# A nanobody against a LytTR family domain

A glutamate projects from a strand of this target, placing a negative charge among the oily side chains of a phenylalanine, a leucine and a methionine. The target is a LytTR family DNA-binding domain-containing protein from Hallella sp., possibly just one domain of it.

Target sequence: MVLLSMKKLEERLKPHNFLRIHKSYIINMRHFLEMNRTRVTLDSQVVLPFGDSYREKLNSYITSKLLGR

Starting nanobody: QVQLQESGGGLVQAGGSLRLSCTYSGQTSSILKFGWFRQAPGKERETVATIYGVNDRTQYADAVKGRFTISRDNAKDTVYLEMNSLKPEDTAVYYCASAELYSSLGEYDNWGQGTQVTVSS

Backbone model:
């Protein structure tokens, strides 16, 4: 087993539709349902916080998917 | 400012099928999700089906699973509810609704006027 930093894990997963939303969380965006100002909701009723420094990246990703549809 | 308009309701025999349509217009680029709701006389409005805009995930009320399908056609600006194996207890006014990206969780901002579905025995 190889231990990876969150930064390296984020880079490895980015091509596979994963997005880092917190210093401690990288989520599979295929399971994203909705968000408010501070939290995201995933499939299976999982609710996670997202960090303020990740807000712009998360917002841009979501908006691009909504417009591209 | 999103406008929603339902169509496709009517009278159908039990076991029959209907397809409801909901056309949407206005400032639609930030719509996060659509939902179908229904309200029978004397009852509270209830959720029937939801479709999420980012990944087309769907959710259904237990009473309609396996019989109803929600879908979306962006080319026609329309959300559908395919209703099969209809039962008299499905009789209700059906409403289409939408929510914006930053709406409160579980809330819908825009509502159609409703379309009547009547299932006779």
């Amino acid at each position: 087993m190889v231990l990876l930093s969150m930064k390296k894990l984020e880079e490895r997963l980015k091509p596979h539709n994963f997005l880092r939303i917190h210093k401690s969380y990288i989520i599979n965006m295929r399971h994203f349902l909705e968000m408010n100002r501070t939290r995201v909701t995933l499939d299976s009723q999982v609710v996670l916080p997202f960090g303020d420094s990740y807000r712009e990246k998360l917002n841009s990703y979501i908006t691009s998917k909504l417009l591209g549809r | 400012q999103v406008q929603l308009q339902e169509s496709g309701g009517g009278l159908v025999q039990a076991g029959g099928s209907l397809r409801l349509s909901c056309t949407y217009s206005g400032q639609t680029s930030s719509i996060l999700k659509f939902g179908w709701f229904r309200q029978a006389p004397g009852k509270e409005r209830e959720t029937v089906a939801t479709i999420y805009g980012v990944n087309d995930r769907t959710q259904y009320a237990d009473a309609v699973k396996g019989r109803f399908t929600i879908s979306r056609d962006n080319a026609k600006d329309t959300v559908y509810l395919e209703m099969n194996s209809l039962k008299p207890e499905d009789t209700a006014v059906y409403y289409c609704a939408s929510a914006e990206l930053y709406s409160s969780l579980g809330e819908y901002d825009n509502w159609g006027q409703g379309t009547q579905v009547t299932v006779s025995s």

All structures and outcomes here were computed rather than measured, so they are plausible but untested predictions. Numbering is sequential along each chain and follows no antibody scheme.

At the start, the binder's K33 formed a salt bridge with that glutamate, the target's E34. CDR2 lay against target F32 and L33, and CDR3 covered M35. Each round made substitutions in the template, the best design so far.

## Round 1: I31->L

With I31->L in CDR1, predicted binding was essentially unchanged. Both isomers only grazed the target's L66, so the swap had little to alter.

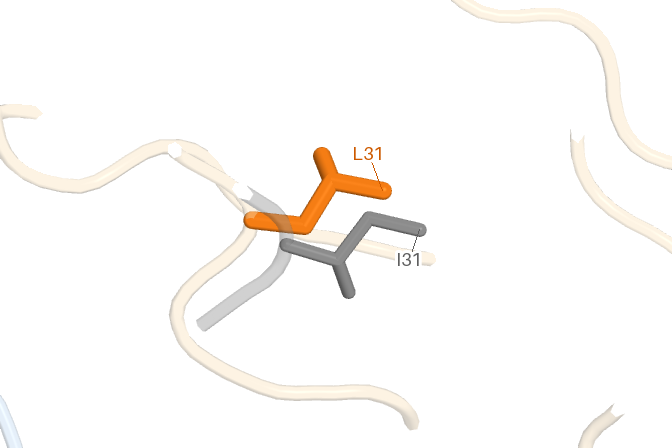
I31->L, with no target residue near enough to draw; close-ups show old side chains in gray, new ones in orange and target residues in blue. Here and below, any dashes link polar atoms that lie close in one sampled model; the discussion ignores those that don't recur across predictions.

## Round 2: Y52->I, G53->V, V54->D, Y102->Q

This variant was predicted to bind far worse and could not be placed reliably. Binder V54 had nestled among target F32, I62, K65 and L66, a largely nonpolar patch where aspartate may be costly to bury. The tyrosines at 52 and 102 had covered target L33 and M35, however, so the cause remained open.

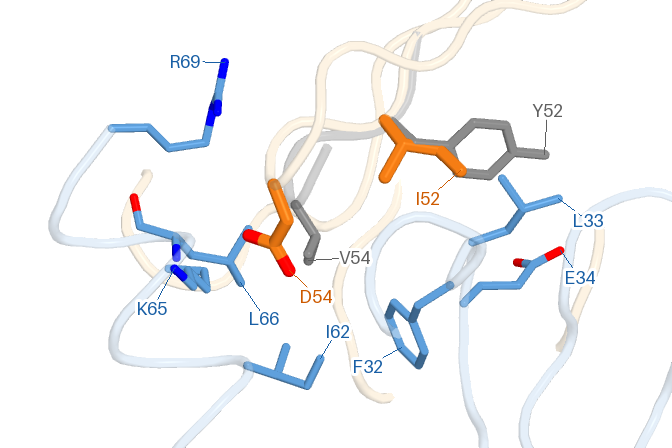
V54->D and Y52->I laid onto the earlier pose, near target F32, L33 and I62.

## Round 3: V54->A, L105->F

The pair was predicted to bind better and became the template. In CDR3, F105 kept leucine's contacts with target E34, M35 and N36 and extended to R39. In CDR2, the smaller A54 retained F32 and L66 but gave up I62 and K65. Binder Y102 traded its hydrogen bond to N59 for a backbone pairing with M35, and R57 lost its bond to the R30 backbone. The broader ring is an attractive explanation, though neither substitution was tested alone.

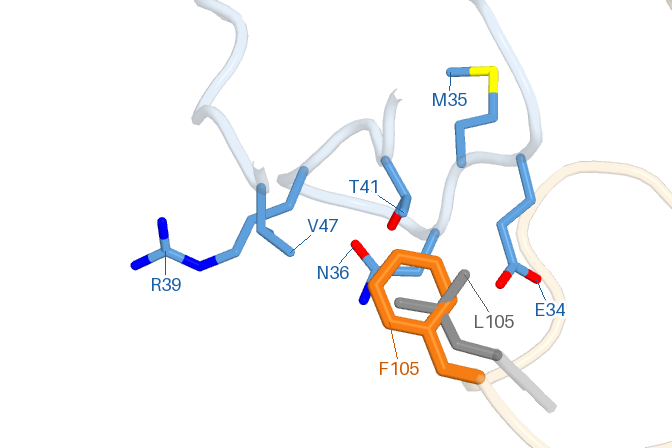
L105->F beside target E34, M35, N36 and R39.

## Round 4: L32->R, K33->R, G53->N, S103->H

Binding was predicted to be far worse, and no dependable complex emerged. Binder L32 had rested against target F32 and E34, with K33 supplying the salt bridge, while G53 and S103 made only glancing contact. Larger polar groups may have crowded the interface, but no single one could be blamed.

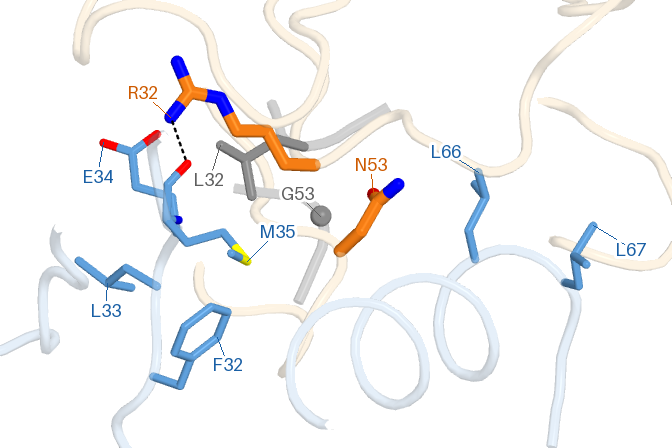
L32->R and G53->N near target F32, E34, L66 and L67.

## Round 5: L32->Y

Alone, L32->Y was predicted to bind far worse, leaving the binder's placement uncertain. The space leucine occupied beside target F32 and E34 probably could not take a rigid ring tipped with a hydroxyl.

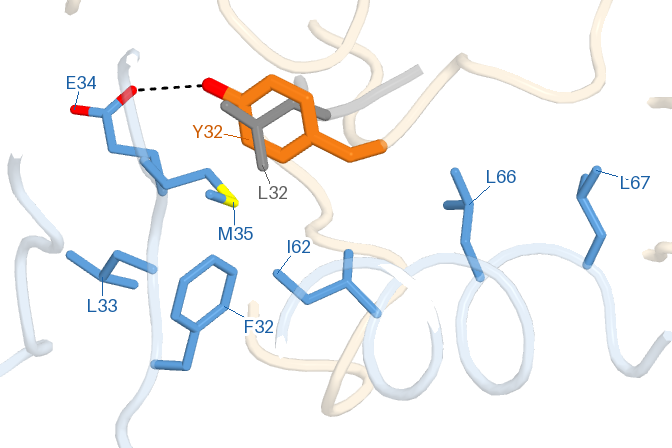
L32->Y beside target F32, L33 and E34.

## Round 6: N55->K, Y102->L

These substitutions gave far worse predicted binding and no trustworthy structure. Binder N55 had hydrogen-bonded to the target's F32 backbone, and Y102 had lain along M35, N36 and R37. Losing the ring could have mattered, as could bringing lysine near the target's R30.

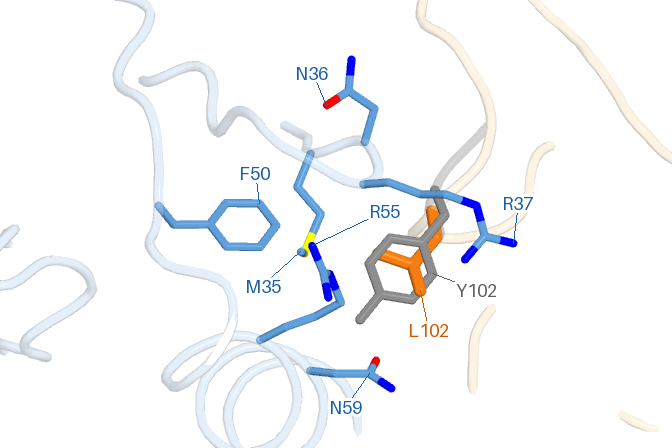
Y102->L near target M35, N36, R37 and N59.

## Round 7: N55->F, Y102->W

The variant was predicted to bind about as well as the template, which stayed. F55 replaced the backbone hydrogen bond with packing against target M29, R30 and L66, whereas W102 merely brushed N36, R37 and N59. Binder R57 gained bonds to the R30 and F32 backbone, and D56 lost its salt bridge to R69. Gains and losses may have cancelled.

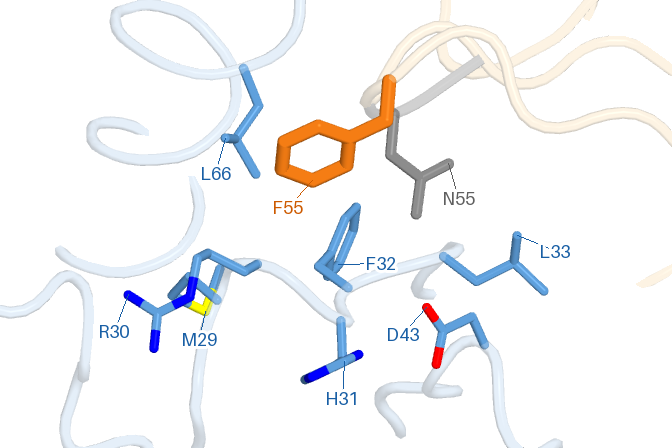
N55->F among target M29, R30, F32 and L66.

## Round 8: S29->G, N55->Q, R57->L, F105->Y

Predicted binding was worse with this set. G29 remained peripheral and Q55 still bonded to the target backbone, but L57 could not reproduce arginine's salt bridge with target D43. Y105 kept only E34 from phenylalanine's broad footprint, and binder Y102 lost its backbone pairing with M35. Any of these losses could have contributed.

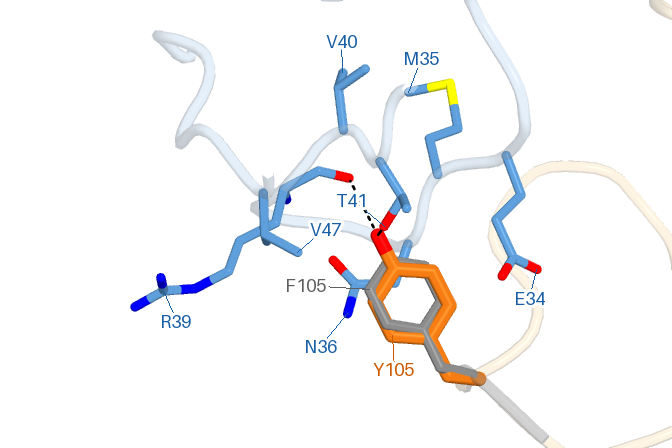
F105->Y near target E34, M35, N36 and R39.

## Round 9: I31->Y, G53->P, L101->P, Y102->F

The design was predicted to bind far worse, with no settled position on the target. Binder L101 had touched target M35, I62 and L67, next to Y102's backbone bond with M35. Proline restricts backbone geometry and may have distorted CDR2 or CDR3, although the new aromatics could also have been responsible.

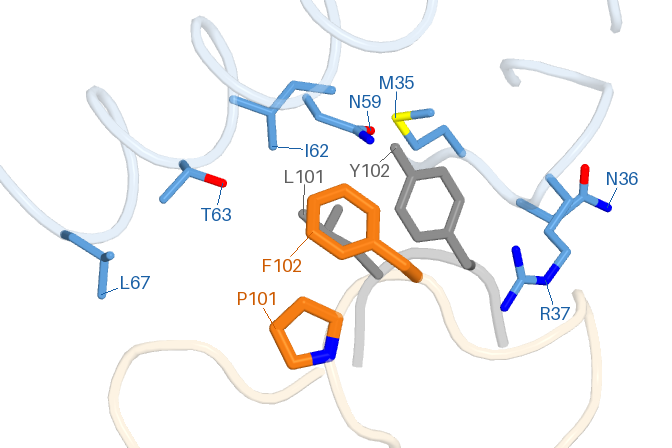
Y102->F and L101->P near target M35, N59 and I62.

## Round 10: G53->L

G53->L was predicted to bind far better and was carried forward. Glycine had only skimmed target L66 and L67 in the terminal loop. Leucine pressed against L67, as did the binder's Y24 and F34 now, suggesting a small hydrophobic cluster around that residue. The binder's K33 also settled against E34. Target R69 lost both its salt bridge with binder D56 and its unfavorable proximity to binder R72.

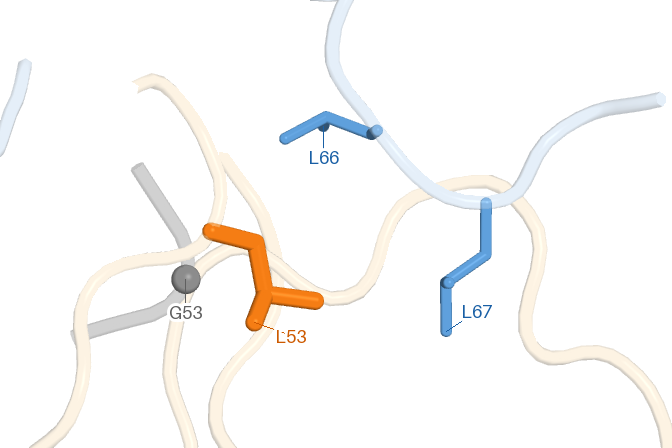
G53->L beside target L66 and L67.

## Round 11: S29->Y, L32->F

Together these were predicted to bind worse. Y29 reached target R69, and F32 added L66 to leucine's contact with E34, but the neighboring binder K33 no longer lay against E34. As with tyrosine earlier, a ring at binder position 32 may have fitted poorly.

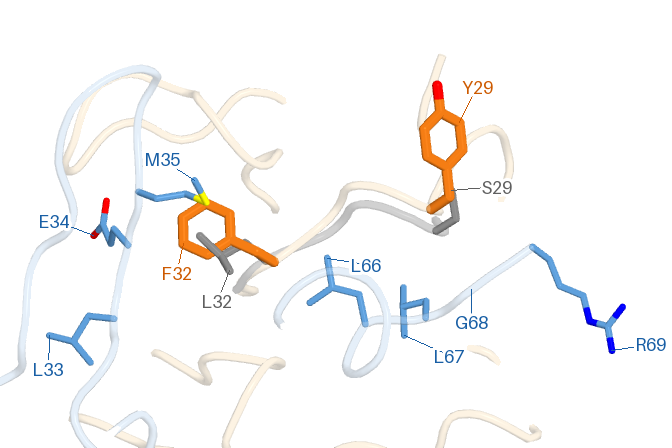
L32->F and S29->Y near target E34, L66 and R69.

## Round 12: S29->Y

By itself, S29->Y made no appreciable difference to predicted binding and was not kept. Like serine, tyrosine only flanked target L66, L67 and G68. This pointed to L32->F as the likely liability in the previous round.

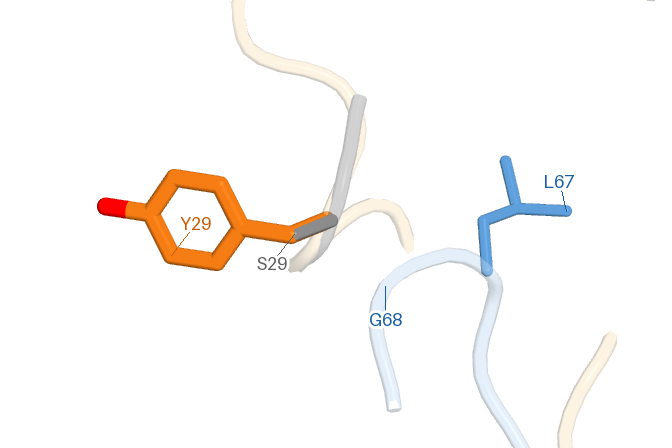
S29->Y near target L67 and G68.

## Round 13: L53->E

Glutamate at position 53 was predicted to bind far worse. It hardly engaged target L67, and binder Y24 and F34 lost that contact too. New contacts from binder L32, A54 and N55 did not compensate. A carboxylate prefers water and probably could not sustain the hydrophobic cluster.

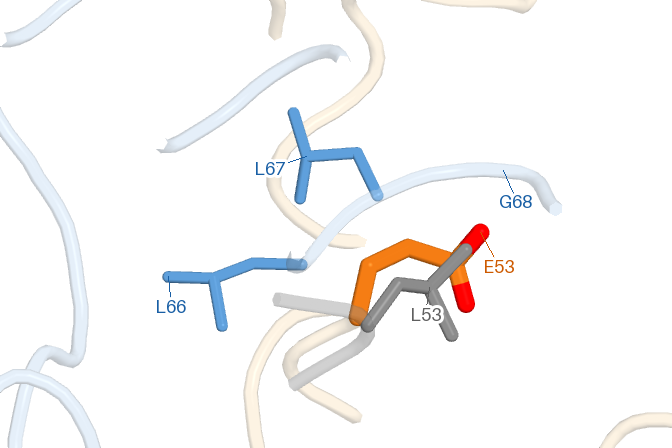
L53->E beside target L66, L67 and G68.

## Round 14: Y52->N

Y52->N led to worse predicted binding. Asparagine hydrogen-bonded to the target's L33 backbone but surrendered the ring's coverage of L33 and E34. Binder K33 and R57 lost packing, and Y102 lost its backbone bond, so tyrosine seemed to support the surrounding interface too.

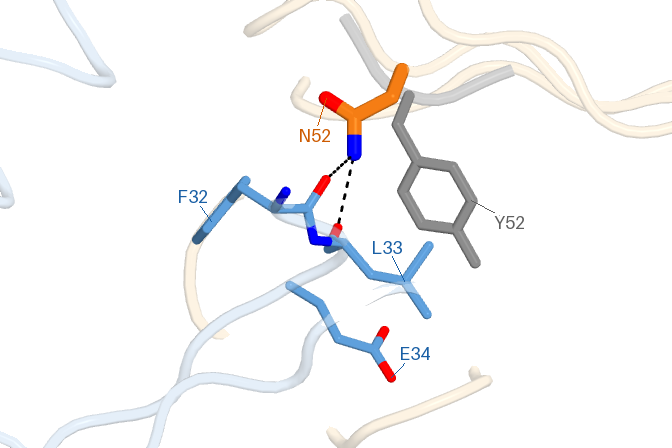
Y52->N beside target F32, L33 and E34.

## Round 15: Y52->D, A54->F, R57->W, L101->F

This combination was predicted to bind far worse and yielded no credible arrangement. Aspartate put a negative charge near target E34, tryptophan removed the charge that paired with D43, and phenylalanines added bulk against F32 and M35. Their effects could not be separated.

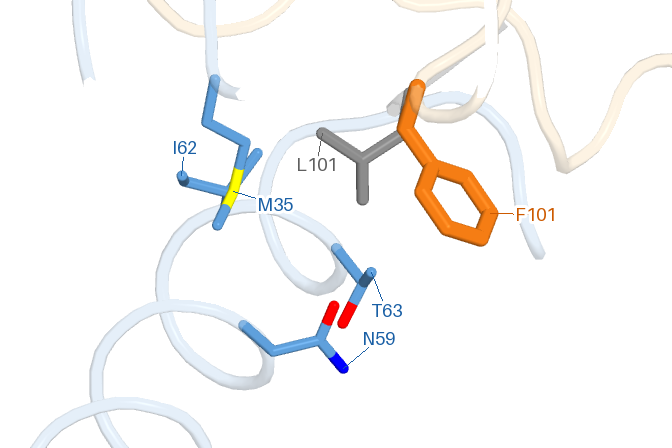
L101->F laid onto the earlier pose, near target M35, N59 and I62.

## Round 16: I31->F

For I31->F, the prediction was far worse binding. The residue's own contact, a faint one with target L66, was unchanged and did not explain this. Binder Y24, F34 and L53, however, all lost hold of L67. The ring may have disrupted that cluster indirectly.

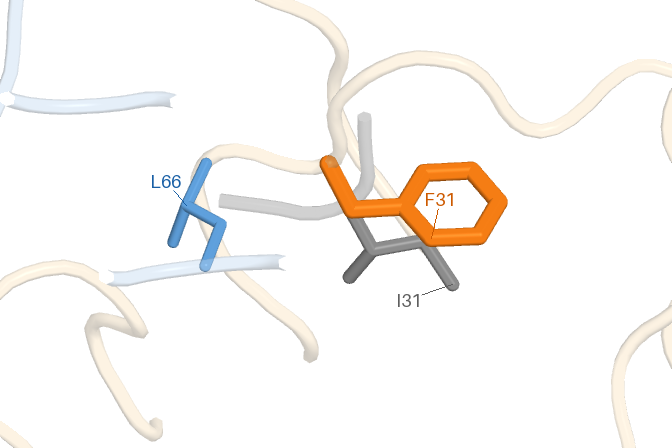
I31->F near target L66.

## Round 17: F105->L, G106->V

These CDR3 substitutions were predicted to bind far worse. F105 had spanned target E34, M35, N36, R39, V40 and T41, whereas leucine reached only E34. Glycine's backbone hydrogen bond to E34 vanished, as did Y102's to M35. Since leucine had served in the starting design, valine may have added to the harm by restricting the loop.

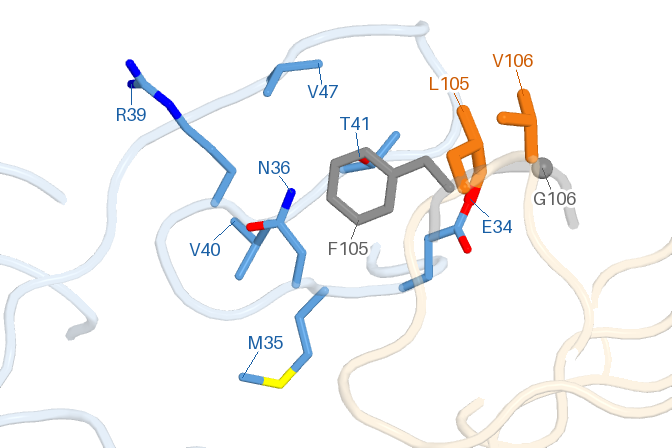
F105->L and G106->V near target E34, M35, R39 and T41.

## Round 18: S29->Y, A54->V, A99->G, E100->K

The variant was predicted to bind better and replaced the template. Y29 now lay against target R69 and paired with its backbone. The restored V54 extended from F32 to I62 and K65. Positions 99 and 100 made no persistent target contact before or after, so any effect was presumably indirect. Tyrosine alone had been neutral, and the gain could not be assigned to one substitution.

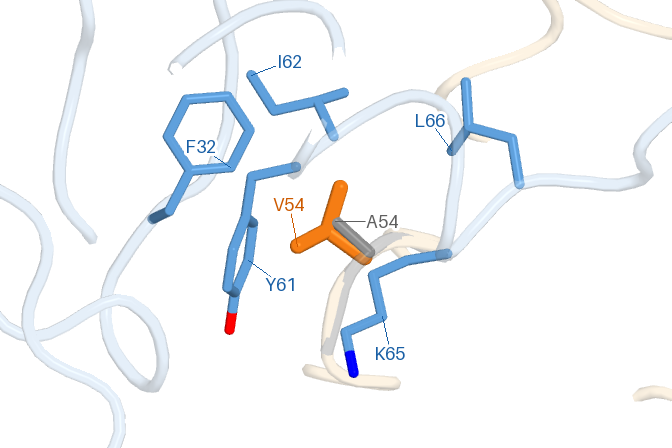
A54->V among target F32, I62, K65 and L66.

## The resulting design

Round 18 gave the overall best design, predicted to bind far better than the start and with a confidently modelled interface. It retained S29->Y, G53->L, A99->G, E100->K and L105->F, while position 54 had returned to valine.

Final nanobody: QVQLQESGGGLVQAGGSLRLSCTYSGQTYSILKFGWFRQAPGKERETVATIYLVNDRTQYADAVKGRFTISRDNAKDTVYLEMNSLKPEDTAVYYCASGKLYSSFGEYDNWGQGTQVTVSS

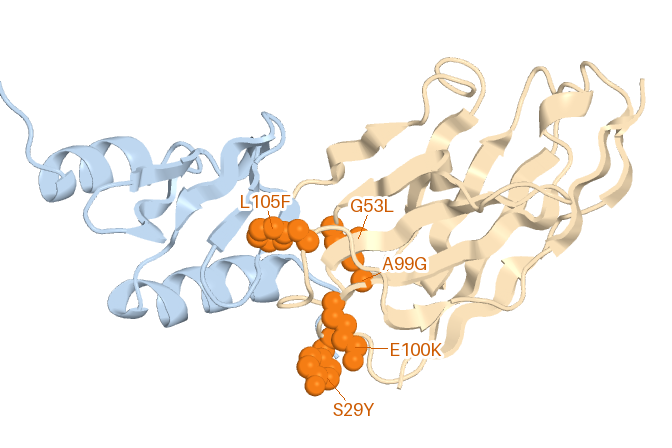
The final complex, with the target pale blue, the binder pale orange and side chains that differ from the start as orange spheres.

## What this target wants

The predictions favored hydrophobic enclosure of target L67, with leucine at binder position 53 supported by Y24 and an aliphatic residue at 31. A small nonpolar side chain at 54, valine or alanine, suited the patch around target F32.

Along the target's L33 to M35 strand, they favored binder L32, a positive K33 facing E34, and the ring of Y52. CDR3 extended this coverage with L101, Y102 and F105, while Y102 and G106 supplied backbone hydrogen bonds. At the edge, binder R57 paired with target D43 and N55 bonded to exposed backbone, although position 55 appeared more adaptable.

The predictions argued most clearly against a negative charge at binder position 53, aromatic rings at 31 or 32, and exchanging Y52 for a small polar residue. Replacing F105 also fared poorly, though it was only tried alongside other substitutions.